# Reading a minibinder interface with an AlpA family regulator

The target was an AlpA family transcriptional regulator from Pseudomonadota, and the sequence used may represent just one domain of it.

Target sequence: MIEDRYIRIKELAVMLSIGKSTIYRLVQENKFPKQIKLTERTAVWRLSVINAWVTEKENIQTVRNPQL

Starting design, a 93-residue minibinder: LRPGRRRIRREIAEDPELAEALASTPDLSGVIDAADSVLREEPDDREAVIYGHMIVGIDLRRRGVRSERVRRRLIRIAIRELKRRRRARRAAQ

Structure prediction before any mutation:
Amino acid sequence: MIEDRYIRIKELAVMLSIGKSTIYRLVQENKFPKQIKLTERTAVWRLSVINAWVTEKENIQTVRNPQL
Amino acid sequence: LRPGRRRIRREIAEDPELAEALASTPDLSGVIDAADSVLREEPDDREAVIYGHMIVGIDLRRRGVRSERVRRRLIRIAIRELKRRRRARRAAQ
Repeated sequence: MIEDRYIRIKELAVMLSIGKSTIYRLVQENKFPKQIKLTERTAVWRLSVINAWVTEKENIQTVRNPQL
Repeated sequence: LRPGRRRIRREIAEDPELAEALASTPDLSGVIDAADSVLREEPDDREAVIYGHMIVGIDLRRRGVRSERVRRRLIRIAIRELKRRRRARRAAQ
């Protein structure tokens, strides 16, 4: 089984090599999966949700450009 | 071989952890190609680079690249190539 876990913003930013404010901006613009607010000060993502989001991006481009 | 390409290959080979990661990551060019395909439709270079970091980072993790240091270096290589491809496409227009 693929182990799933929660990732806080600091770890996610390091994992993806992008800034924390950039991640939040993309969420606000609906360009990245929304966080889960565990508390008013703690936001996390599920790793499986992030993985699925990347897969959907890759599949959408394949379907949209099937012929060239 | 041209001197620039040979020098780059030697630089990679002189880093045992990076060389091992490349050997155990059988298709880095496939990771780059997949990201480039997604990003070709994004007209904003800054957005394309941001998405590139996310896509390449997740794909490398899926392929078993668990070392953060190695993954960060592979991402840097991939992003540099993605930027080069986008520049080349604009120059050809």

Every structure here was predicted, and every effect on binding was a computational judgment of the modelled interface, with nothing measured.

The starting design met the target mainly through helix 4. Binder M54 sat among target L16, I18, L26, F32 and W53, and one turn later binder I58 lay against target L16, I50, N51 and V54. Around these hydrophobic contacts, binder I50 touched target I18 and T22, binder Y51 reached target L26 and K31, and binder H53 rested on the target loop at S17 and I18.

Charged residues flanked this stretch. On one side, binder E47 formed a salt bridge with target R25. On the other, binder R62 paired with target E58, while binder D59 and R61 lay near target residues of their own charge, E58 and R5 respectively. Binder helix 3 placed V38 against target K57, E58 and Q61, and helix 5 placed E68 against target V14.

All mutations were in the binder, and each mutant was made from, and compared with, the best design so far.

## 1. Y51D

Y51D, in helix 4, was predicted to bind worse than the starting design. The tyrosine had rested against target L26 and K31, whereas the mutant could not be placed reliably on the target. Aspartate is short and charged, so it was probably a poor substitute for a ring lying on nonpolar carbon atoms.

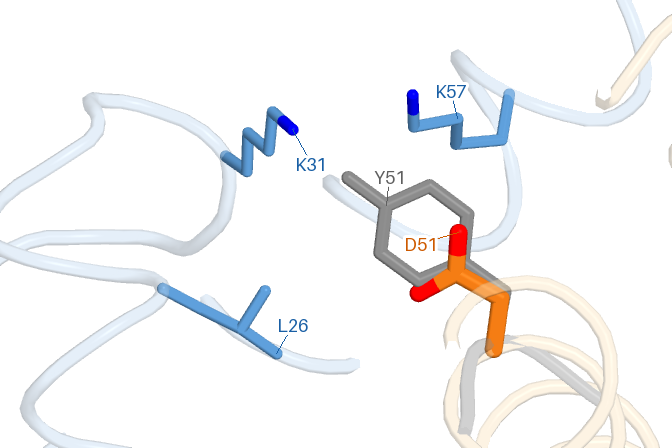
Y51D laid onto the earlier design's pose, with the old side chain in gray, the new one in orange and target L26, K31 and K57 in blue. Throughout, dashed lines are the polar contacts of just the one model drawn; the discussion ignores those that don't recur across predictions.

## 2. Y51W

Y51W also scored below the starting design. Again the binding pose was uncertain, leaving no dependable contacts to compare with those of tyrosine at target L26 and K31. Tryptophan is aromatic but bulkier, so the two mutants together suggested that the size and shape of tyrosine mattered, beyond simply having a ring.

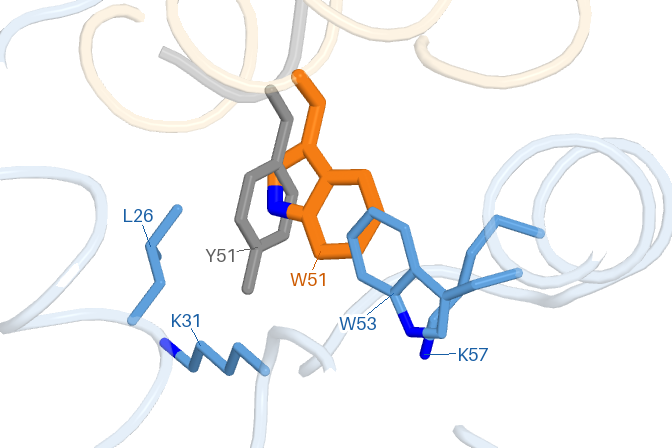
Y51W with target L26, K31, W53 and K57.

## 3. R71Q

With R71Q, in helix 5, computed binding went up. The arginine had only grazed target M15, while the glutamine formed a hydrogen bond to its backbone. A shorter, neutral side chain apparently put a donor where the target's main chain could use it.

Elsewhere, binder H53 gained a hydrogen bond to the backbone of target S17, binder E47 a salt bridge with target K31, and binder I50 a contact with target L26, although binder M54 lost target I18. The benefit may have been spread across these changes. R71Q was carried forward.

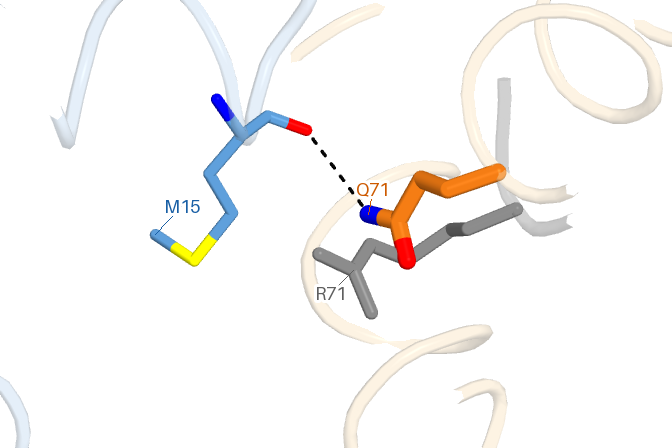
R71Q with target M15.

## 4. E47D

The predicted effect of E47D, in helix 4, was negative. Glutamate had formed salt bridges with target R25 and K31, despite lying near the acidic target E29. Aspartate kept the bridge to K31 and stayed near E29, but lost R25. Being one methylene shorter, it probably could not reach that arginine. New contacts made by binder Y51, H53 and M54 did not make up the difference.

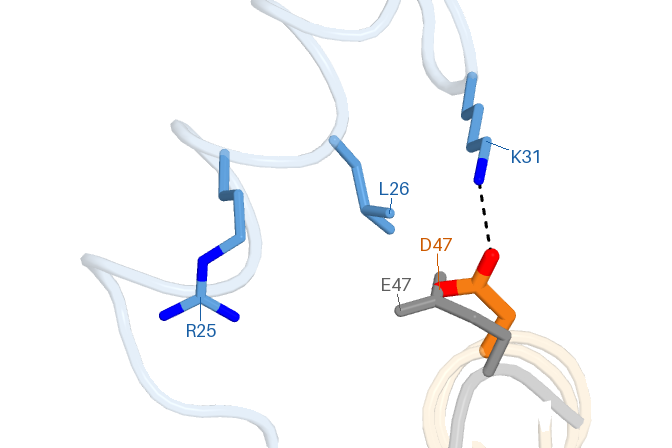
E47D with target R25, L26 and K31.

## 5. R61M

R61M, in helix 4, was expected to enhance affinity greatly. Both arginine and methionine lay against target M15, so the partner stayed the same while the chemistry changed. Methionine offers a flexible, nonpolar chain, and it plausibly avoided the cost of holding a charge beside a hydrophobic surface.

The rest of the helix adjusted too. Binder I50 and M54 picked up target I18 and binder I55 met target W53, while binder H53 lost target I18 and binder I58 lost target L16. R61M joined R71Q in the best design so far.

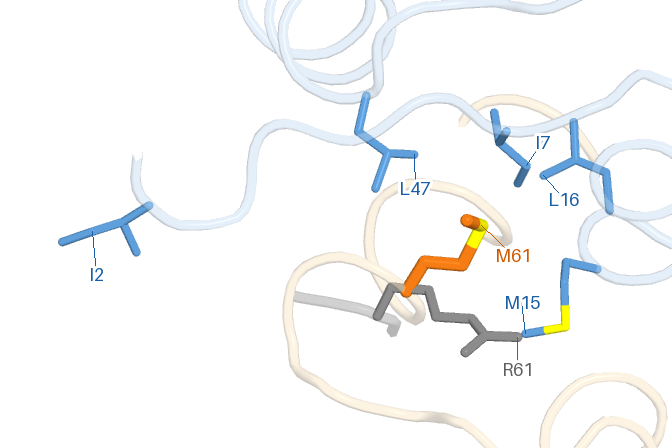
R61M with target I2, I7, M15, L16 and L47.

## 6. E47Q

Computed binding went down with E47Q. Glutamine has the length of glutamate without its charge, and the salt bridges to target R25 and K31 gave way to faint contact with target L26 and K31. Nonpolar contacts elsewhere were both gained and lost. Read alongside E47D, this suggested that the position needed charge and reach together, since both mutants gave up the pairing with target R25.

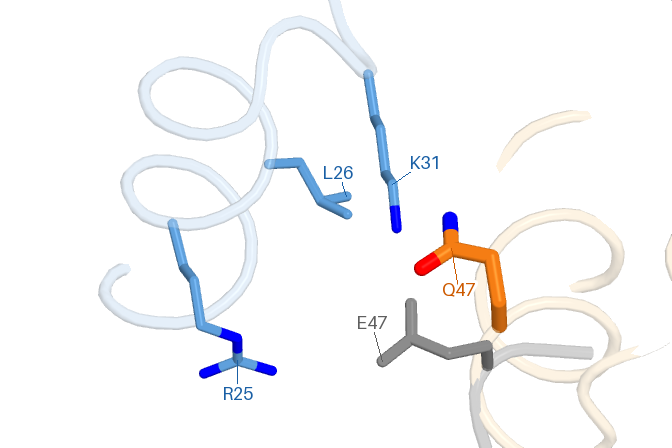
E47Q with target R25, L26 and K31.

## 7. I75K

I75K, in helix 5, scored far below the best design so far. Isoleucine had nestled against target L16 and S17. Lysine instead formed hydrogen bonds to target S17 and to the backbone of target M15 and L16. Meanwhile, binder I55 and I58 lost target W53 and binder I50 lost target L26, although other contacts appeared.

New hydrogen bonds do not guarantee a better interface. A charged amine must shed water to enter a snug site, and here that cost, together with the lost nonpolar fit, probably outweighed the bonds.

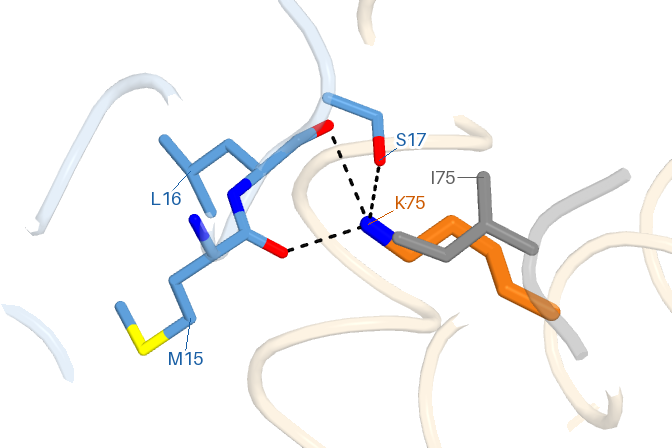
I75K with target M15, L16 and S17.

## 8. V38E

V38E, in helix 3, was expected to reduce affinity sharply. Valine had lain against target K57 and E58, whose carbon stems offer nonpolar surface despite their charged tips. Glutamate still touched target E58, but it lost K57 and brought like charges together. Repulsion was a likely cause, and the disturbance seemed to spread, as binder Y51 lost target W53 and binder M54 lost target L16.

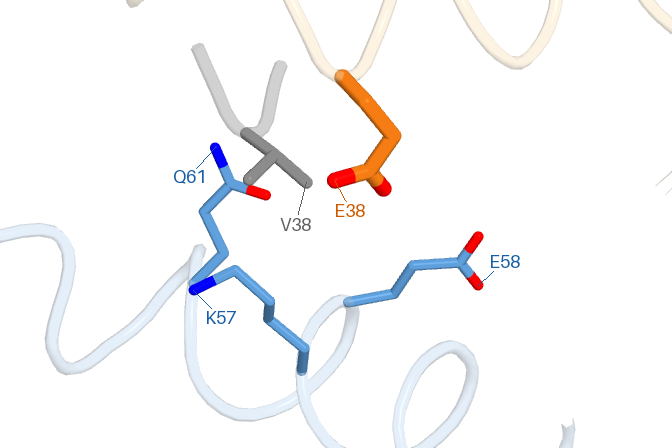
V38E with target K57, E58 and Q61.

## 9. R40V

R40V, also in helix 3, left computed binding about the same. Neither side chain made a lasting contact with the target, which probably explained why so large a chemical change mattered so little. The salt bridge from binder E47 to target K31 disappeared without evident cost, suggesting that it was dispensable. The mutation was not kept.

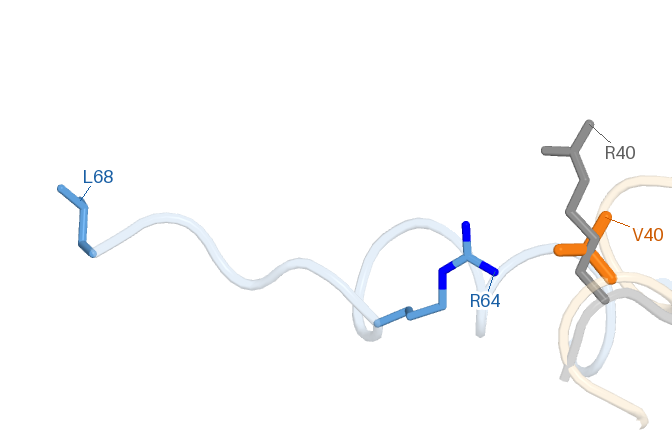
R40V with target R64 and L68.

## 10. R62M

R62M, in helix 4, was predicted to bind better. Arginine had touched target N51 and formed a hydrogen bond to target T55. Methionine kept N51, gave up the hydrogen bond and reached target L47, which plausibly extended the hydrophobic contact along the target helix.

The predicted gain came even though binder I55 lost target W53. Binder E47 also lost its bridge to target K31, along with its unfavorable closeness to target E29. R62M was carried forward with R71Q and R61M.

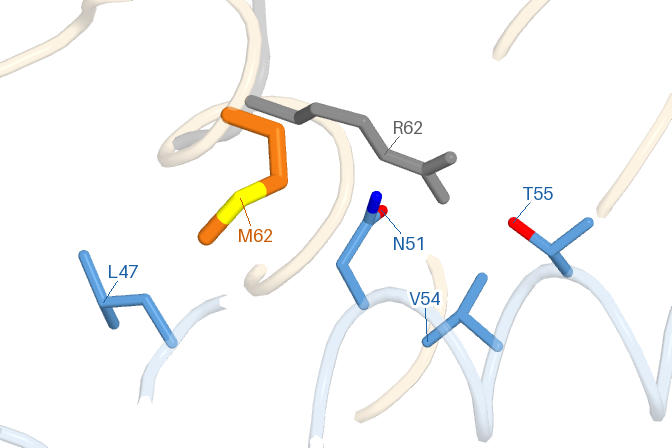
R62M with target L47, N51, V54 and T55.

## 11. Q71D

For Q71D, the predicted effect was negative. Aspartate remained in contact with target M15 but lacked glutamine's hydrogen bond to the backbone, and no other contacts changed. An amide can donate a hydrogen bond to a backbone carbonyl and a charged carboxylate cannot, so the missing donor was the simplest explanation, though shorter reach may have contributed.

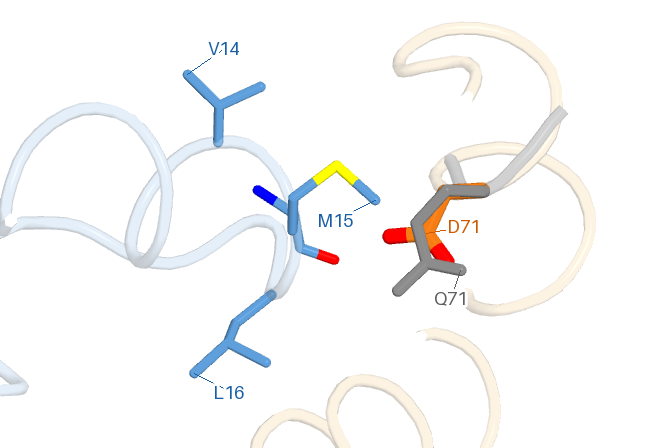
Q71D with target V14, M15 and L16.

## 12. D59N

D59N, in helix 4, scored about level with the best design so far. Aspartate had sat close to the similarly charged target E58, and asparagine turned that encounter into a hydrogen bond. The exchange looked favorable locally, but binder I58 lost contact with target F32. The effects may have cancelled, or the original repulsion may have been mild. The binder kept D59.

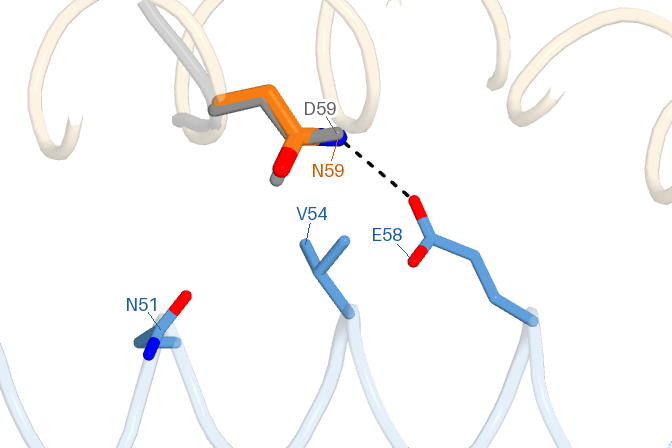
D59N with target N51, V54 and E58.

## 13. H53A

Computed binding went down steeply with H53A, in helix 4. Histidine had lain along target S17 and I18 and formed a hydrogen bond to the backbone of S17, whereas alanine retained only the contact with I18. Binder M54 also lost target L16, and binder I58 lost target F32 and W53. The histidine therefore seemed both to hold the target loop and to help seat the neighboring hydrophobic residues.

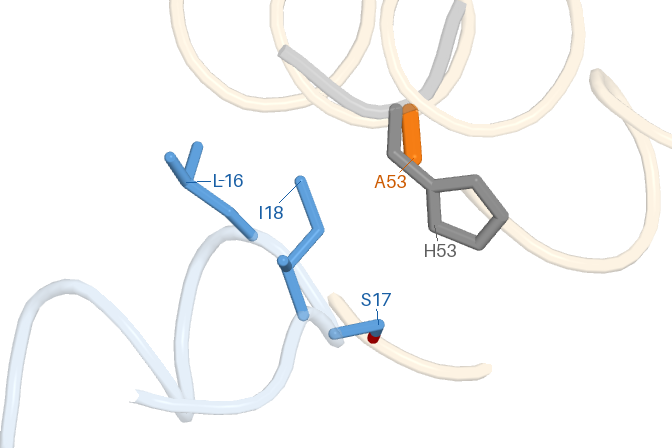
H53A with target L16, S17 and I18.

## 14. Q71I

Q71I was predicted to bind far worse. Glutamine had touched target M15 and bonded to its backbone, but isoleucine made no persistent contact with the target. Binder H53 also lost its hydrogen bond to target S17, binder A34 lost target E58, and binder I58 lost target F32.

Of the four residues seen at binder position 71, only glutamine made the backbone hydrogen bond. The bond from binder H53 had first appeared with R71Q, so this position may have influenced how the binder met the adjoining target loop.

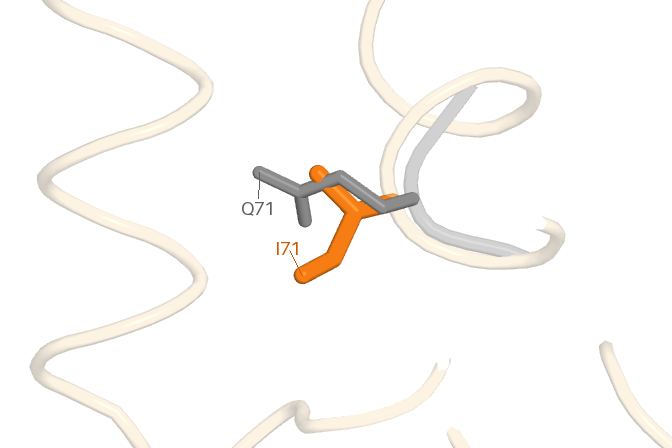
Q71I with the old binder laid onto the new pose and no target residue near enough to be drawn.

## 15. D59Y

D59Y was expected to reduce affinity. Tyrosine replaced the like-charge encounter with a hydrogen bond to target E58 and added a contact with target V54, while binder Y51 gained target K31. These apparently favorable contacts did not explain the result. As with D59N, removing the charge and bonding to target E58 brought no predicted benefit.

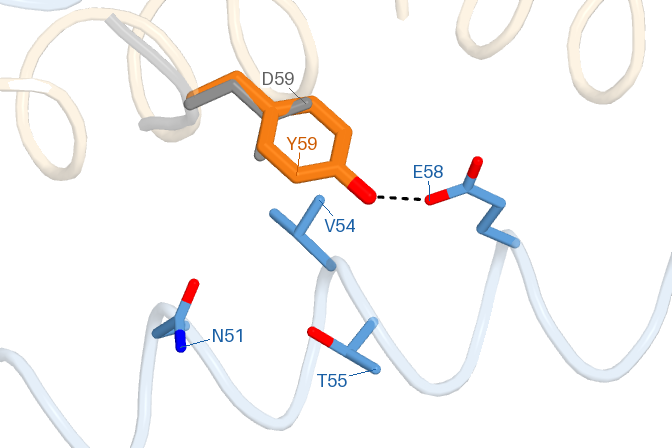
D59Y with target N51, V54, T55 and E58.

## 16. E41T

The predicted effect of E41T, in helix 3, was roughly neutral. Glutamate had rested against target Q61, and threonine formed a hydrogen bond to the same residue, with nothing else changing. A bond that merely replaces one to water often adds little, which may have been the case here. The mutation was not carried forward.

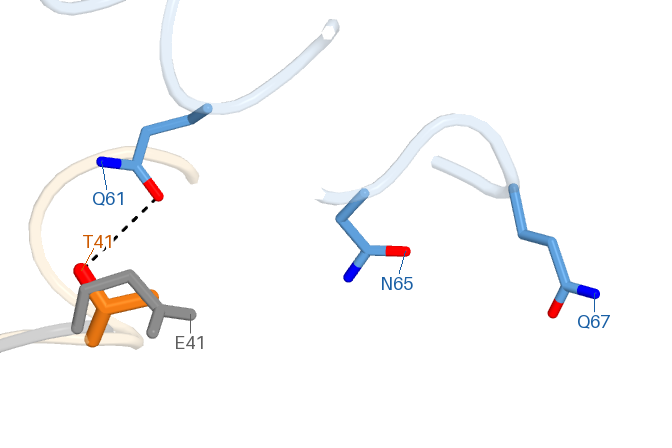
E41T with target Q61, N65 and Q67.

## The final design

The best design overall combined R61M, R62M and R71Q. It scored far above the starting design, and its interface was predicted with confidence.

Final sequence: LRPGRRRIRREIAEDPELAEALASTPDLSGVIDAADSVLREEPDDREAVIYGHMIVGIDLMMRGVRSERVQRRLIRIAIRELKRRRRARRAAQ

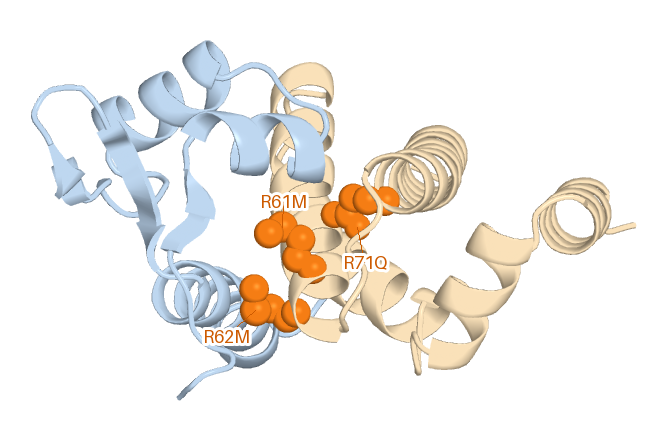
The final complex, with the target in pale blue, the binder in pale orange and the side chains introduced by R61M, R62M and R71Q as orange spheres.

## What this target wants from a binder

The predictions favored a helix with a hydrophobic face. Binder M54 covered target L16, I18, L26, F32 and W53, and binder I58 covered target F32, I50, W53 and V54, although neither position was mutated. Extending that face with methionine in place of arginine improved computed binding, greatly at binder position 61 beside target M15 and plainly at position 62 beside target L47. At binder position 51, tyrosine was preferred to aspartate or tryptophan.

Around this core, the predictions favored well-placed polar groups: binder Q71 bonding to the backbone of target M15, binder H53 bonding to the backbone of target S17, and binder E47 with the length and charge to pair with target R25.

The changes to avoid, by these predictions, were shortening those polar side chains or removing their bonding groups, and putting charge into nonpolar contacts, as with lysine at binder I75 or glutamate at binder V38. Extra hydrogen bonds from binder positions 41 and 59 brought no predicted gain, nor did valine at position 40, which had no stable contact with the target.